The target was a DUF1450 domain-containing protein from Bacillaceae.

Target sequence: MRVAKFCKRNIEATEAGKVINILQRDYQGIVEPIVVGCFKRCLECRVTPFCRIQLTTIEAKNVNALVKKIIQTVNERP

Starting antibody Fv, with heavy (H:) and light (L:) chains each numbered sequentially: VH: QVQLVQSGGGLVKPGGSLRLSCAASGFTFKDYAMSWIRQAPGKGLEWVSDIFQYYNYTEYADFVKGRLTISRDNVKNSMYLHMNSLRVEDTAVYYCARSYGAEQVWGQGTLVTVSA VL: EIVMTQSPGTLSLSPGETATLSCRASQMVSSNHVAWYQQRRGQAPRLLIYGASRRATDTPDRFRGSGSGTDFILTISRLEPEDFAVYYCQYRFGSNRTFGQGTKLEIK

This is the structural model for those sequences.
């Protein structure tokens, strides 16, 4: 099972928390969302929902798009 | 150490109201989605409601029809089920649970009896 | 709405035997959204299996989940006295939070 790491500041500044709710509700066993503090300084300036899976930053303009990218990433990268 | 302790059940007449409480300890309550599940005497499990940790997003089973309301207080580490317009068919043991994830935590159950 | 139908309603077996419990969804579902719970008399339910086949924390390896599509199976090998309980399957996705009606596993 893959882990998607969400920045606390991004959750507070965007709708990233809705992505976490959806992942918990619908994708248990496929991807586990976790909340972490701040990543690196360069990521603190992001104004769209994003997360990291391993070393890859995944970003999208809205909740549904980010969910889609997360699931595609998990499915395409064993 | 991780536990959910329930309170607030009892006997009530049809049309009455009751508030169930679920107090959490041993984990960071505000970071978890929470659920109510019920079980009528001698019957199976039935989901009642969820409340998610972000935006207080809630979901309800169709049978609730606005009569039951889930809420949470992250300062008190507690979840509530506000029950109104109770019917005899609402008679059940009500469980609170942290039911999302590979590790679940369940309360001990609280009996609600709705009887004329 | 998705309905989960369990069979048999009651299964009578002796310790040491193997139990096979069935759960059928009313239409095709992803195995990722199917779970199994155990409920011992007088206790709250306990998650055993999630994602149709993945054991939850502290679930003994004698519990095995399988199946896909509409048909899901819980197999309990080498039954222990504490395994005689009621078992529920559940489908959980989107607005669906549907439990099956349960299978009672009782000692013969």
């Amino acid at each position: 099972m893959r882990v998607a790491k969400f920045c606390k500041r991004n959750i507070e500044a965007t709708e990233a928390g809705k992505v976490i709710n959806i992942l918990q509700r619908d994708y248990q066993g496929i991807v586990e969302p976790i909340v972490v503090g701040c990543f690196k300084r360069c990521l603190e300036c992001r104004v769209t929902p994003f997360c990291r899976i391993q070393l890859t930053t995944i970003e999208a303009k809205n909740v549904n798009a980010l969910v889609k990218k997360i699931i595609q990433t998990v499915n395409e990268r064993p | 150490q991780v536990q959910l302790v329930q309170s607030g059940g009892g006997l009530v007449k049809p049309g009455g109201s009751l508030r169930l409480s679920c107090a959490a300890s041993g984990f960071t309550f505000k970071d978890y989605a929470m659920s109510w599940i019920r079980q009528a005497p001698g019957k199976g499990l039935e989901w009642v409601s969820d409340i998610f940790q972000y935006y207080n997003y809630t979901e309800y089973a169709d049978f609730v029809k606005g009569r039951l309301t889930i809420s949470r207080d992250n300062v008190k580490n507690s979840m509530y089920l506000h029950m109104n317009s109770l019917r005899v068919e609402d008679t059940a043991v009500y469980y609170c649970a942290r039911s999302y994830g590979a590790e679940q935590v369940w309360g001990q159950g609280t009996l609600v009896t709705v009887s004329a | 709405e998705i309905v989960m139908t369990q069979s048999p309603g009651t299964l009578s077996l002796s310790p040491g035997e193997t139990a096979t419990l069935s759960c059928r969804a009313s239409q095709m579902v992803s195995s990722n959204h199917v779970a199994w719970y155990q409920q011992r008399r007088g206790q709250a339910p306990r998650l055993l299996i999630y994602g149709a086949s993945r054991r939850a924390t502290d679930t003994p390896d004698r519990f095995r989940g399988s199946g896909s599509g509409t048909d899901f199976i819980l197999t309990i090998s080498r039954l222990e006295p504490e395994d005689f309980a009621v078992y529920y399957c559940q489908y959980r996705f989107g607005s669906n939070r549907t439990f099956g009606q349960g299978t009672k596993l009782e000692i013969k």

All structures, and all judgements of whether binding rose, fell or held, were computed rather than measured.

## Variant 1: H:Y54F

When introduced into the binder, H:Y54F had no appreciable effect on predicted binding. Like H:Tyr54 in CDR-H2, phenylalanine lay against the target's helical Ile11, Gly17, Ile20 and Asn21, and its backbone hydrogen-bonded to Asn21. The hydroxyl therefore seemed dispensable on this largely nonpolar patch. The starting sequence remained the working design.

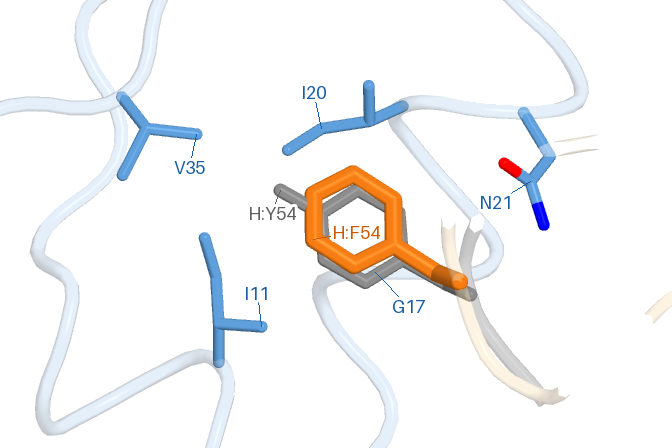
H:Y54F near target Ile11, Gly17, Ile20 and Asn21, with the old side chain gray, the new one orange and target residues blue. Each close-up shows one of several predicted models, with close polar atoms joined by dashes; the description keeps to bonds found in a majority of the models.

## Variant 2: H:F52R, H:G101Q, L:R92P

Together, H:F52R, H:G101Q and L:R92P sharply decreased predicted affinity. H:Phe52 had rested against target Asn21 and Arg25, while the H:Gly101 backbone and L:Arg92 had hydrogen-bonded to Gln28. The variant could not be placed reliably. Charge repulsion from Arg25 and a proline-constrained CDR-L3 were plausible but inseparable causes.

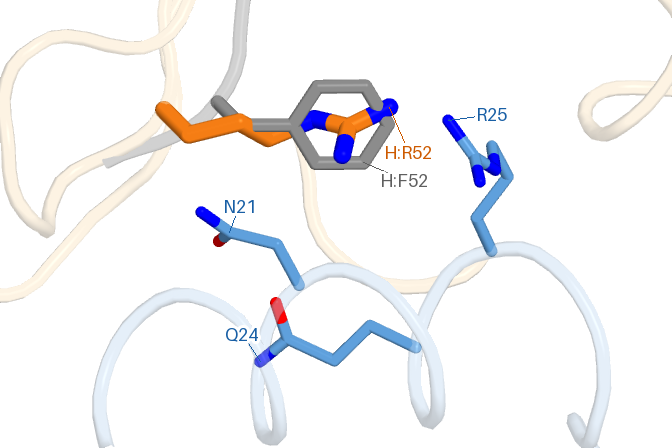
H:F52R beside target Asn21, Gln24 and Arg25.

## Variant 3: H:D31N, L:N32L, L:F93G

The modelled interaction of the H:D31N, L:N32L, L:F93G variant kept roughly the strength of the working design. H:Asn31 grazed target Gln24, where aspartate had made no stable contact, and L:Leu32 preserved the packing against Ile30. L:Gly93 gave up most of the contact with Asp26, and L:Arg92 lost its bond to Gln28. Gains may have offset losses, and none of the mutations was retained.

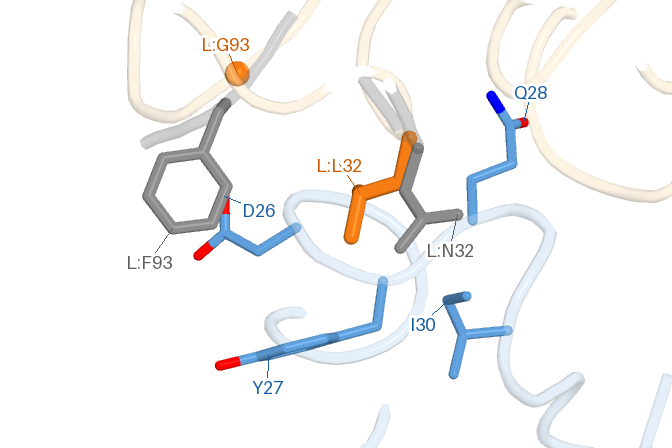
L:N32L and L:F93G near target Asp26, Gln28 and Ile30.

## Variant 4: H:Q53R, H:Y55G, L:F93Y

With H:Q53R, H:Y55G and L:F93Y in place, the binder was predicted to underperform the working design severely. H:Gln53 had hydrogen-bonded to target Gln24, H:Tyr55 had covered Gly17 and Lys18 while bonding to the Thr14 backbone, and L:Phe93 had contacted Asp26. No dependable complex emerged. Removing a ring and adding positive charge near a basic helix may both have contributed.

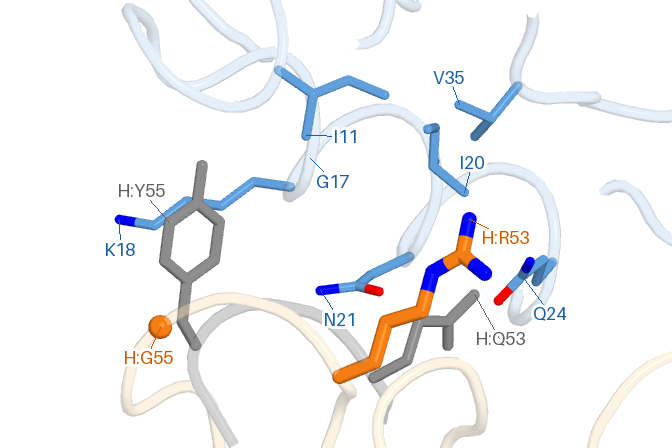
H:Y55G and H:Q53R near target Gly17, Lys18 and Gln24.

## Variant 5: L:F93Y

L:F93Y alone rendered the binder more potent in predicted binding, and it entered the working design. The CDR-L3 ring still lay against target Asp26, and the only new interaction was an unpromising approach of H:Lys30 to the like-charged Lys8. A hydroxyl might suit this polar surface, but the contacts did not explain the gain. The result pointed to the heavy-chain mutations as the likely problem in variant 4.

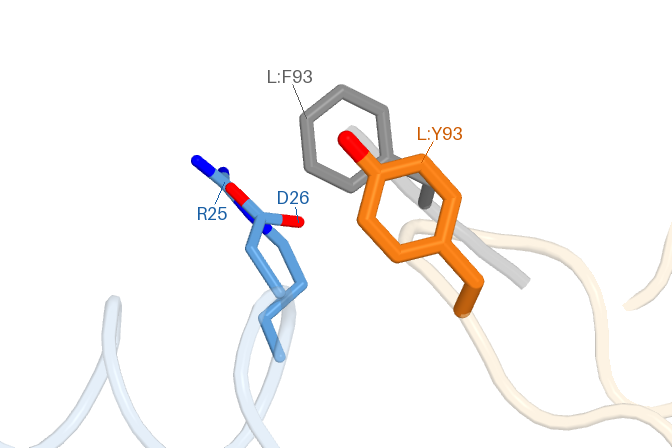
L:F93Y beside target Arg25 and Asp26.

## Variant 6: H:G101N

Introducing H:G101N impaired predicted binding. Glycine in CDR-H3 now only skimmed target Gln28 and Glu32, whereas asparagine bonded to Gln28 through its backbone. The new amide found no partner in this setting, and so may have cost flexibility for little return. Glycine was kept.

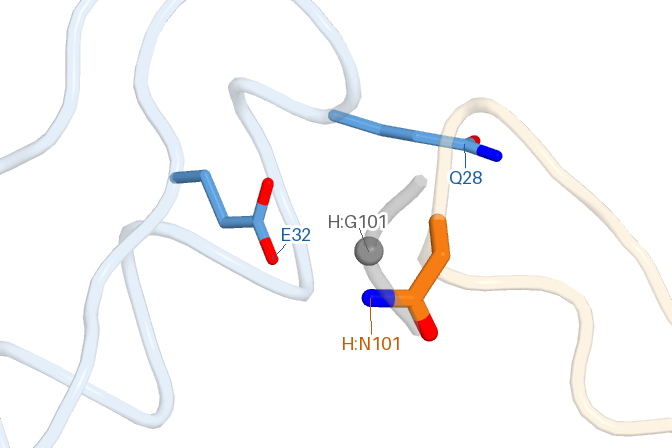
H:G101N near target Gln28 and Glu32.

## Variant 7: L:G94L

The L:G94L mutation decreased the binder's computed affinity. The main chain of L:Gly94 had hydrogen-bonded to that of target Arg25, while the leucine backbone bonded to Asp26 instead. A bulky side chain probably hindered the close approach of CDR-L3 to the end of this helix.

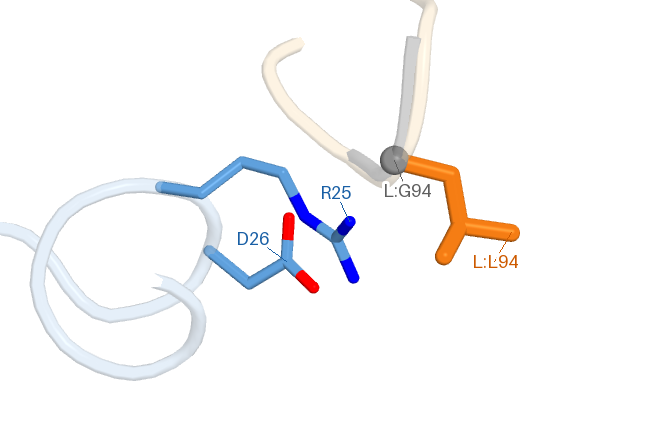
L:G94L near target Arg25 and Asp26, with the old binder overlaid on the new pose.

## Variant 8: H:F52H

The predicted interaction of the H:F52H variant lost strength against the working design. Phenylalanine had spanned target Asn21, Gln24 and Arg25, but histidine reached only Asn21. H:Tyr54 also lost its backbone bond to Asn21, although L:His33 gained contact with Asp26. The smaller, more polar ring apparently covered the helix face less well.

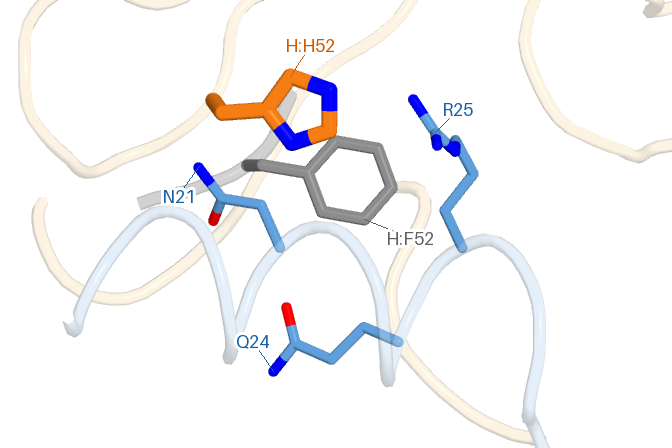
H:F52H beside target Asn21, Gln24 and Arg25.

## Variant 9: H:A33Y

With H:A33Y in place, the binder appeared to match the working design in predicted binding. Alanine in CDR-H1 had scarcely reached target Gln24, whereas tyrosine lay against both Gln24 and Arg25. H:Tyr55 gained contact with Glu15 and bonds to the Ile11 and Gly17 backbones, but H:Tyr54 lost its bond to Asn21. The added contacts brought no net advantage, and alanine stayed.

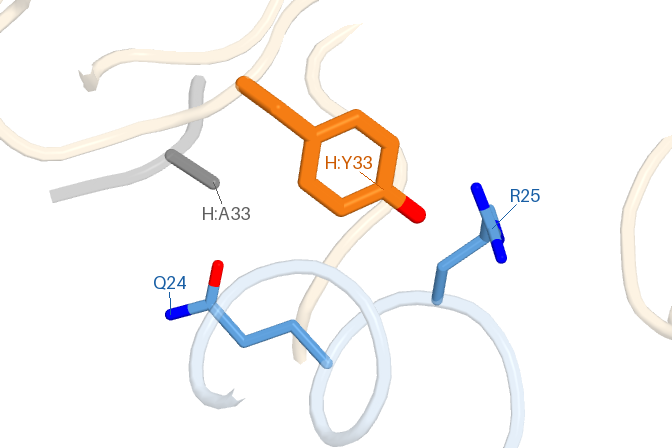
H:A33Y beside target Gln24 and Arg25.

## Variant 10: H:A33D, H:A102Y, L:Y50E

H:A33D, H:A102Y and L:Y50E rendered the binder less potent in the prediction. H:Asp33 remained marginal, near target Asn21 and Gln24, and H:Tyr102 met Gln28, where alanine had brushed Glu32. Framework L:Tyr50 had covered Met1 and Gly29, but glutamate merely grazed Gln28. Losing that aromatic surface may have outweighed new hydrogen bonds from H:Tyr55 and H:Gly101, though no mutation was isolated.

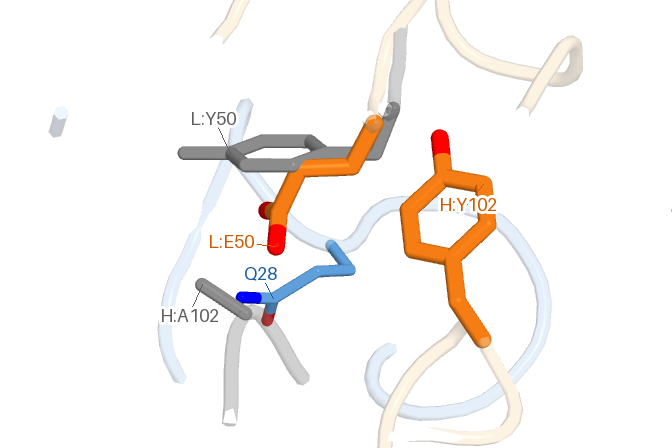
L:Y50E and H:A102Y near target Gln28, with the old binder overlaid on the new pose.

## Variant 11: H:A102K

When introduced alone, H:A102K left predicted binding essentially unchanged. Alanine had lain at the fringe of target Glu32, and lysine made no lasting contact. A nearby opposite charge was evidently not enough to secure a salt bridge, and the mutation was not adopted.

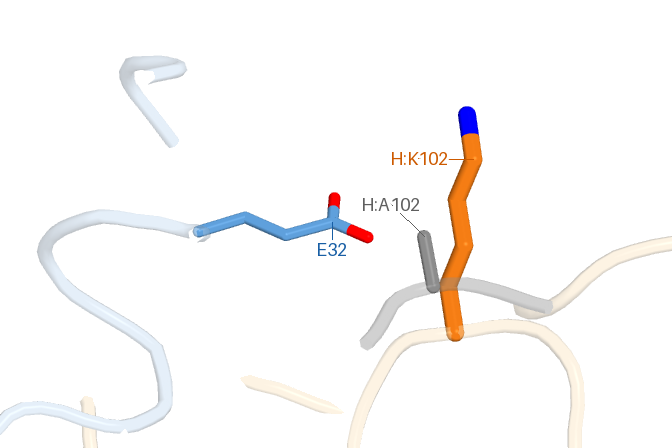
H:A102K near target Glu32.

## Variant 12: H:E59R

The H:E59R mutation greatly decreased predicted affinity. H:Glu59 in CDR-H2 touched target Arg25 only lightly in the working design, although the two had formed a salt bridge in the starting complex. The variant yielded no trustworthy pose. Charge reversal most likely turned attraction to Arg25 into repulsion.

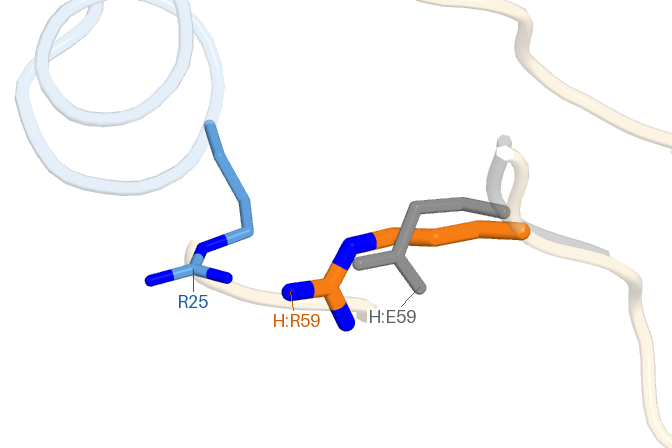
H:E59R near target Arg25, with the variant overlaid on the earlier design's pose.

## Variant 13: H:Y57E, H:Y100F, H:A102Q

The modelled interaction of the H:Y57E, H:Y100F, H:A102Q variant gained strength, and it became the working design. H:Tyr57 had contacted and hydrogen-bonded to target Arg25, whereas glutamate formed a salt bridge with it and bonded to Asn21. In CDR-H3, H:Phe100 extended the ring's contact from Gln24 to Gln28, and H:Gln102 lay against Met1 and hydrogen-bonded to Glu32, which alanine had hardly reached. Each change looked complementary, but none could be credited individually.

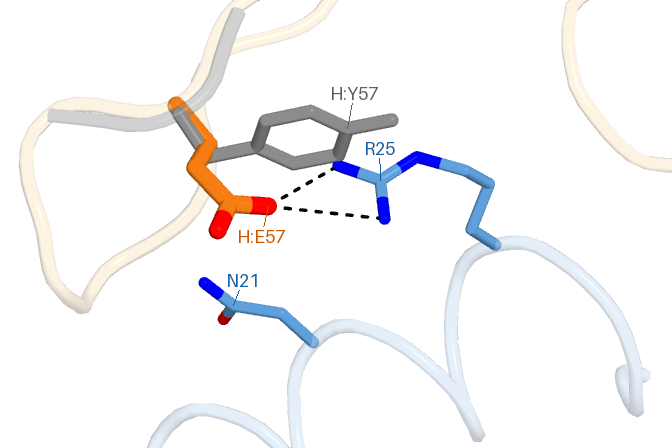
H:Y57E beside target Asn21 and Arg25.

## Variant 14: H:S99V

With H:S99V in place, the binder was expected to match the working design. Serine in CDR-H3 had only grazed target Gln28, while valine bonded to it through the backbone, and H:Tyr54 gained packing against Asn21. Since the new bond did not involve the side chain, the position appeared fairly tolerant. Serine was retained.

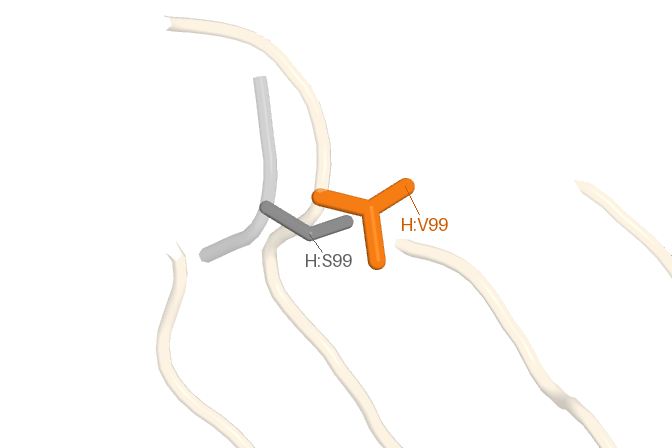
H:S99V, with no target residue close enough to be drawn.

## Variant 15: H:S99A, H:F100V, L:R92G

H:S99A, H:F100V and L:R92G rendered the binder less potent in computed binding. H:Ala99 remained as peripheral as serine, H:Val100 kept target Gln24 but lost Gln28, and L:Gly92 surrendered the arginine's packing and hydrogen bond at Gln28. Contacts shifted elsewhere too, with light-chain gains at Tyr27 and H:Phe52 leaving Gln24. Uncovering Gln28 from both chains was a plausible cause of the decline.

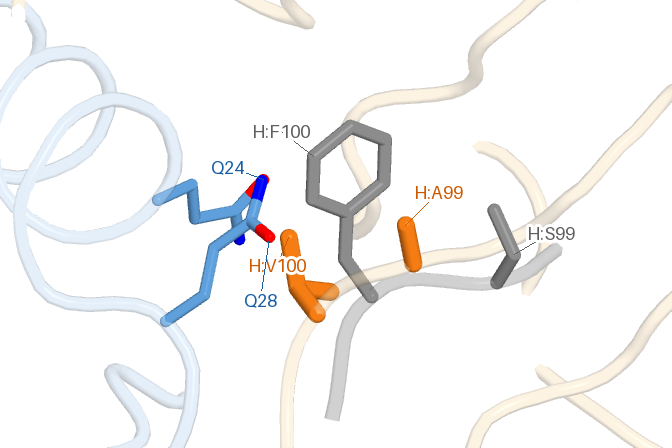
H:F100V and H:S99A near target Gln24 and Gln28.

## Variant 16: H:G101N

When introduced into the current working design, H:G101N improved predicted binding and was carried forward. Glycine had only skimmed target Glu32, but asparagine settled against this strand residue and hydrogen-bonded to it. Gln28 exchanged its bond with L:Arg92 for bonds with L:Arg97 and the H:Ser99 backbone, and L:Arg97 also bonded to the Arg25 backbone. The same mutation had been detrimental in variant 6, so the mutations of variant 13 had presumably positioned CDR-H3 to give the amide a partner.

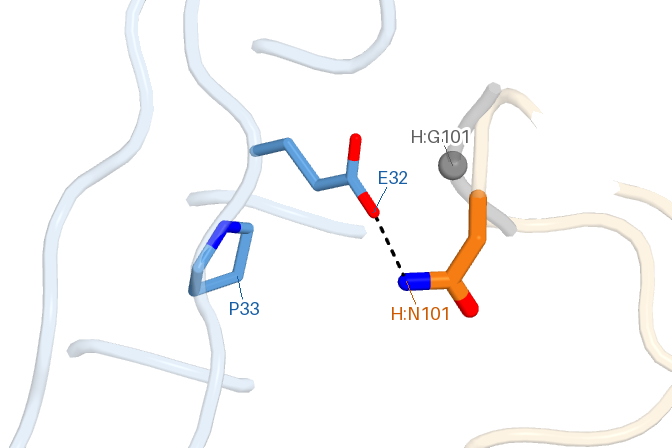
H:G101N beside target Glu32 and Pro33.

## Variant 17: H:F100R

The H:F100R mutation decreased predicted affinity. Arginine left the ring's site on target Gln24 and Gln28 to form a salt bridge with Glu32. H:Gln53 lost its bond to Gln24, and packing was lost at Val35 and Asn21, although L:Arg92 regained its bond to Gln28. The ion pair apparently did not repay these losses.

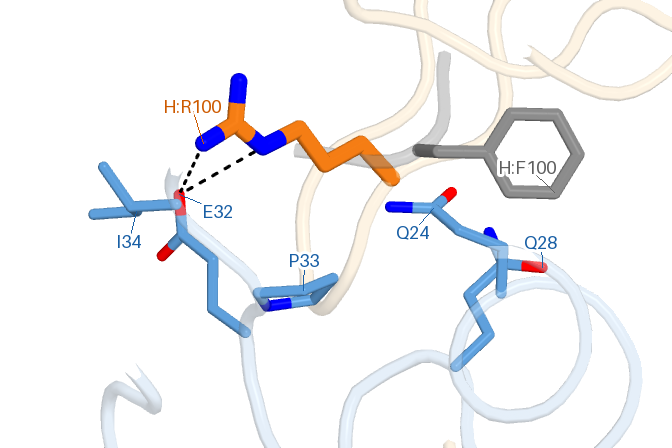
H:F100R near target Gln24, Gln28 and Glu32.

## Variant 18: H:Y54D

The predicted interaction of the H:Y54D variant was far weaker than that of the working design. Tyrosine had covered target Ile11, Gly17 and Ile20, and with aspartate the complex could not be modelled reliably. Since phenylalanine had been tolerated, the likely cause was the exchange of a ring for a short, charged group on a hydrophobic patch.

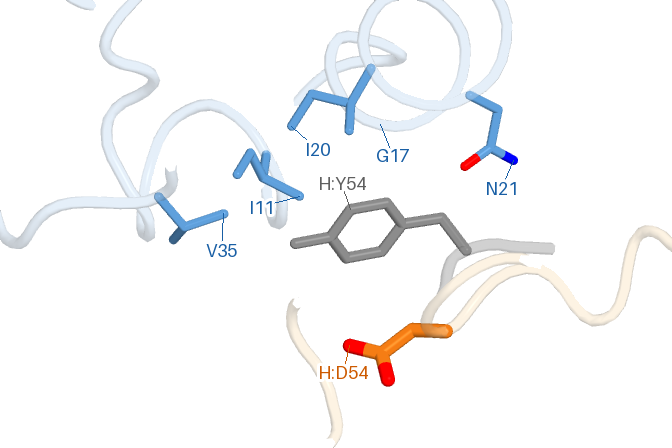
H:Y54D near target Ile11, Gly17 and Ile20, with the variant overlaid on the earlier design's pose.

## What the predictions favored

The best design was variant 16, which carried H:Y57E, H:Y100F, H:G101N, H:A102Q and L:F93Y. It was predicted to bind far better than the starting antibody, with moderate confidence in the modelled interface.

Final sequence: VH: QVQLVQSGGGLVKPGGSLRLSCAASGFTFKDYAMSWIRQAPGKGLEWVSDIFQYYNETEYADFVKGRLTISRDNVKNSMYLHMNSLRVEDTAVYYCARSFNQEQVWGQGTLVTVSA VL: EIVMTQSPGTLSLSPGETATLSCRASQMVSSNHVAWYQQRRGQAPRLLIYGASRRATDTPDRFRGSGSGTDFILTISRLEPEDFAVYYCQYRYGSNRTFGQGTKLEIK

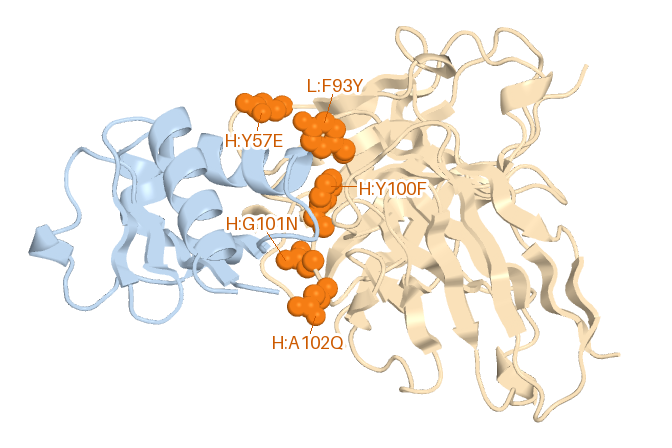
The final complex, with the target pale blue, the binder pale orange and side chains that differ from the start shown as orange spheres.

Along the target's helical face, the predictions favored an aromatic ring at H:54 over Ile11, Gly17 and Ile20, phenylalanine at H:52 across Asn21, Gln24 and Arg25, and acidic residues at H:59 and probably H:57 facing Arg25. Near Asp26, they favored tyrosine at L:93 and glycine at L:94. Gln24 and Gln28 suited a ring at H:100, and Glu32 suited asparagine at H:101, but only alongside the mutations of variant 13. Combined mutations gave weaker support for keeping H:Gln53, H:Tyr55, L:Tyr50 and L:Arg92.

The predictions disfavored positive charge facing Arg25, bulk at L:94, and charged replacements for the rings at H:54 and H:100, even when a salt bridge resulted.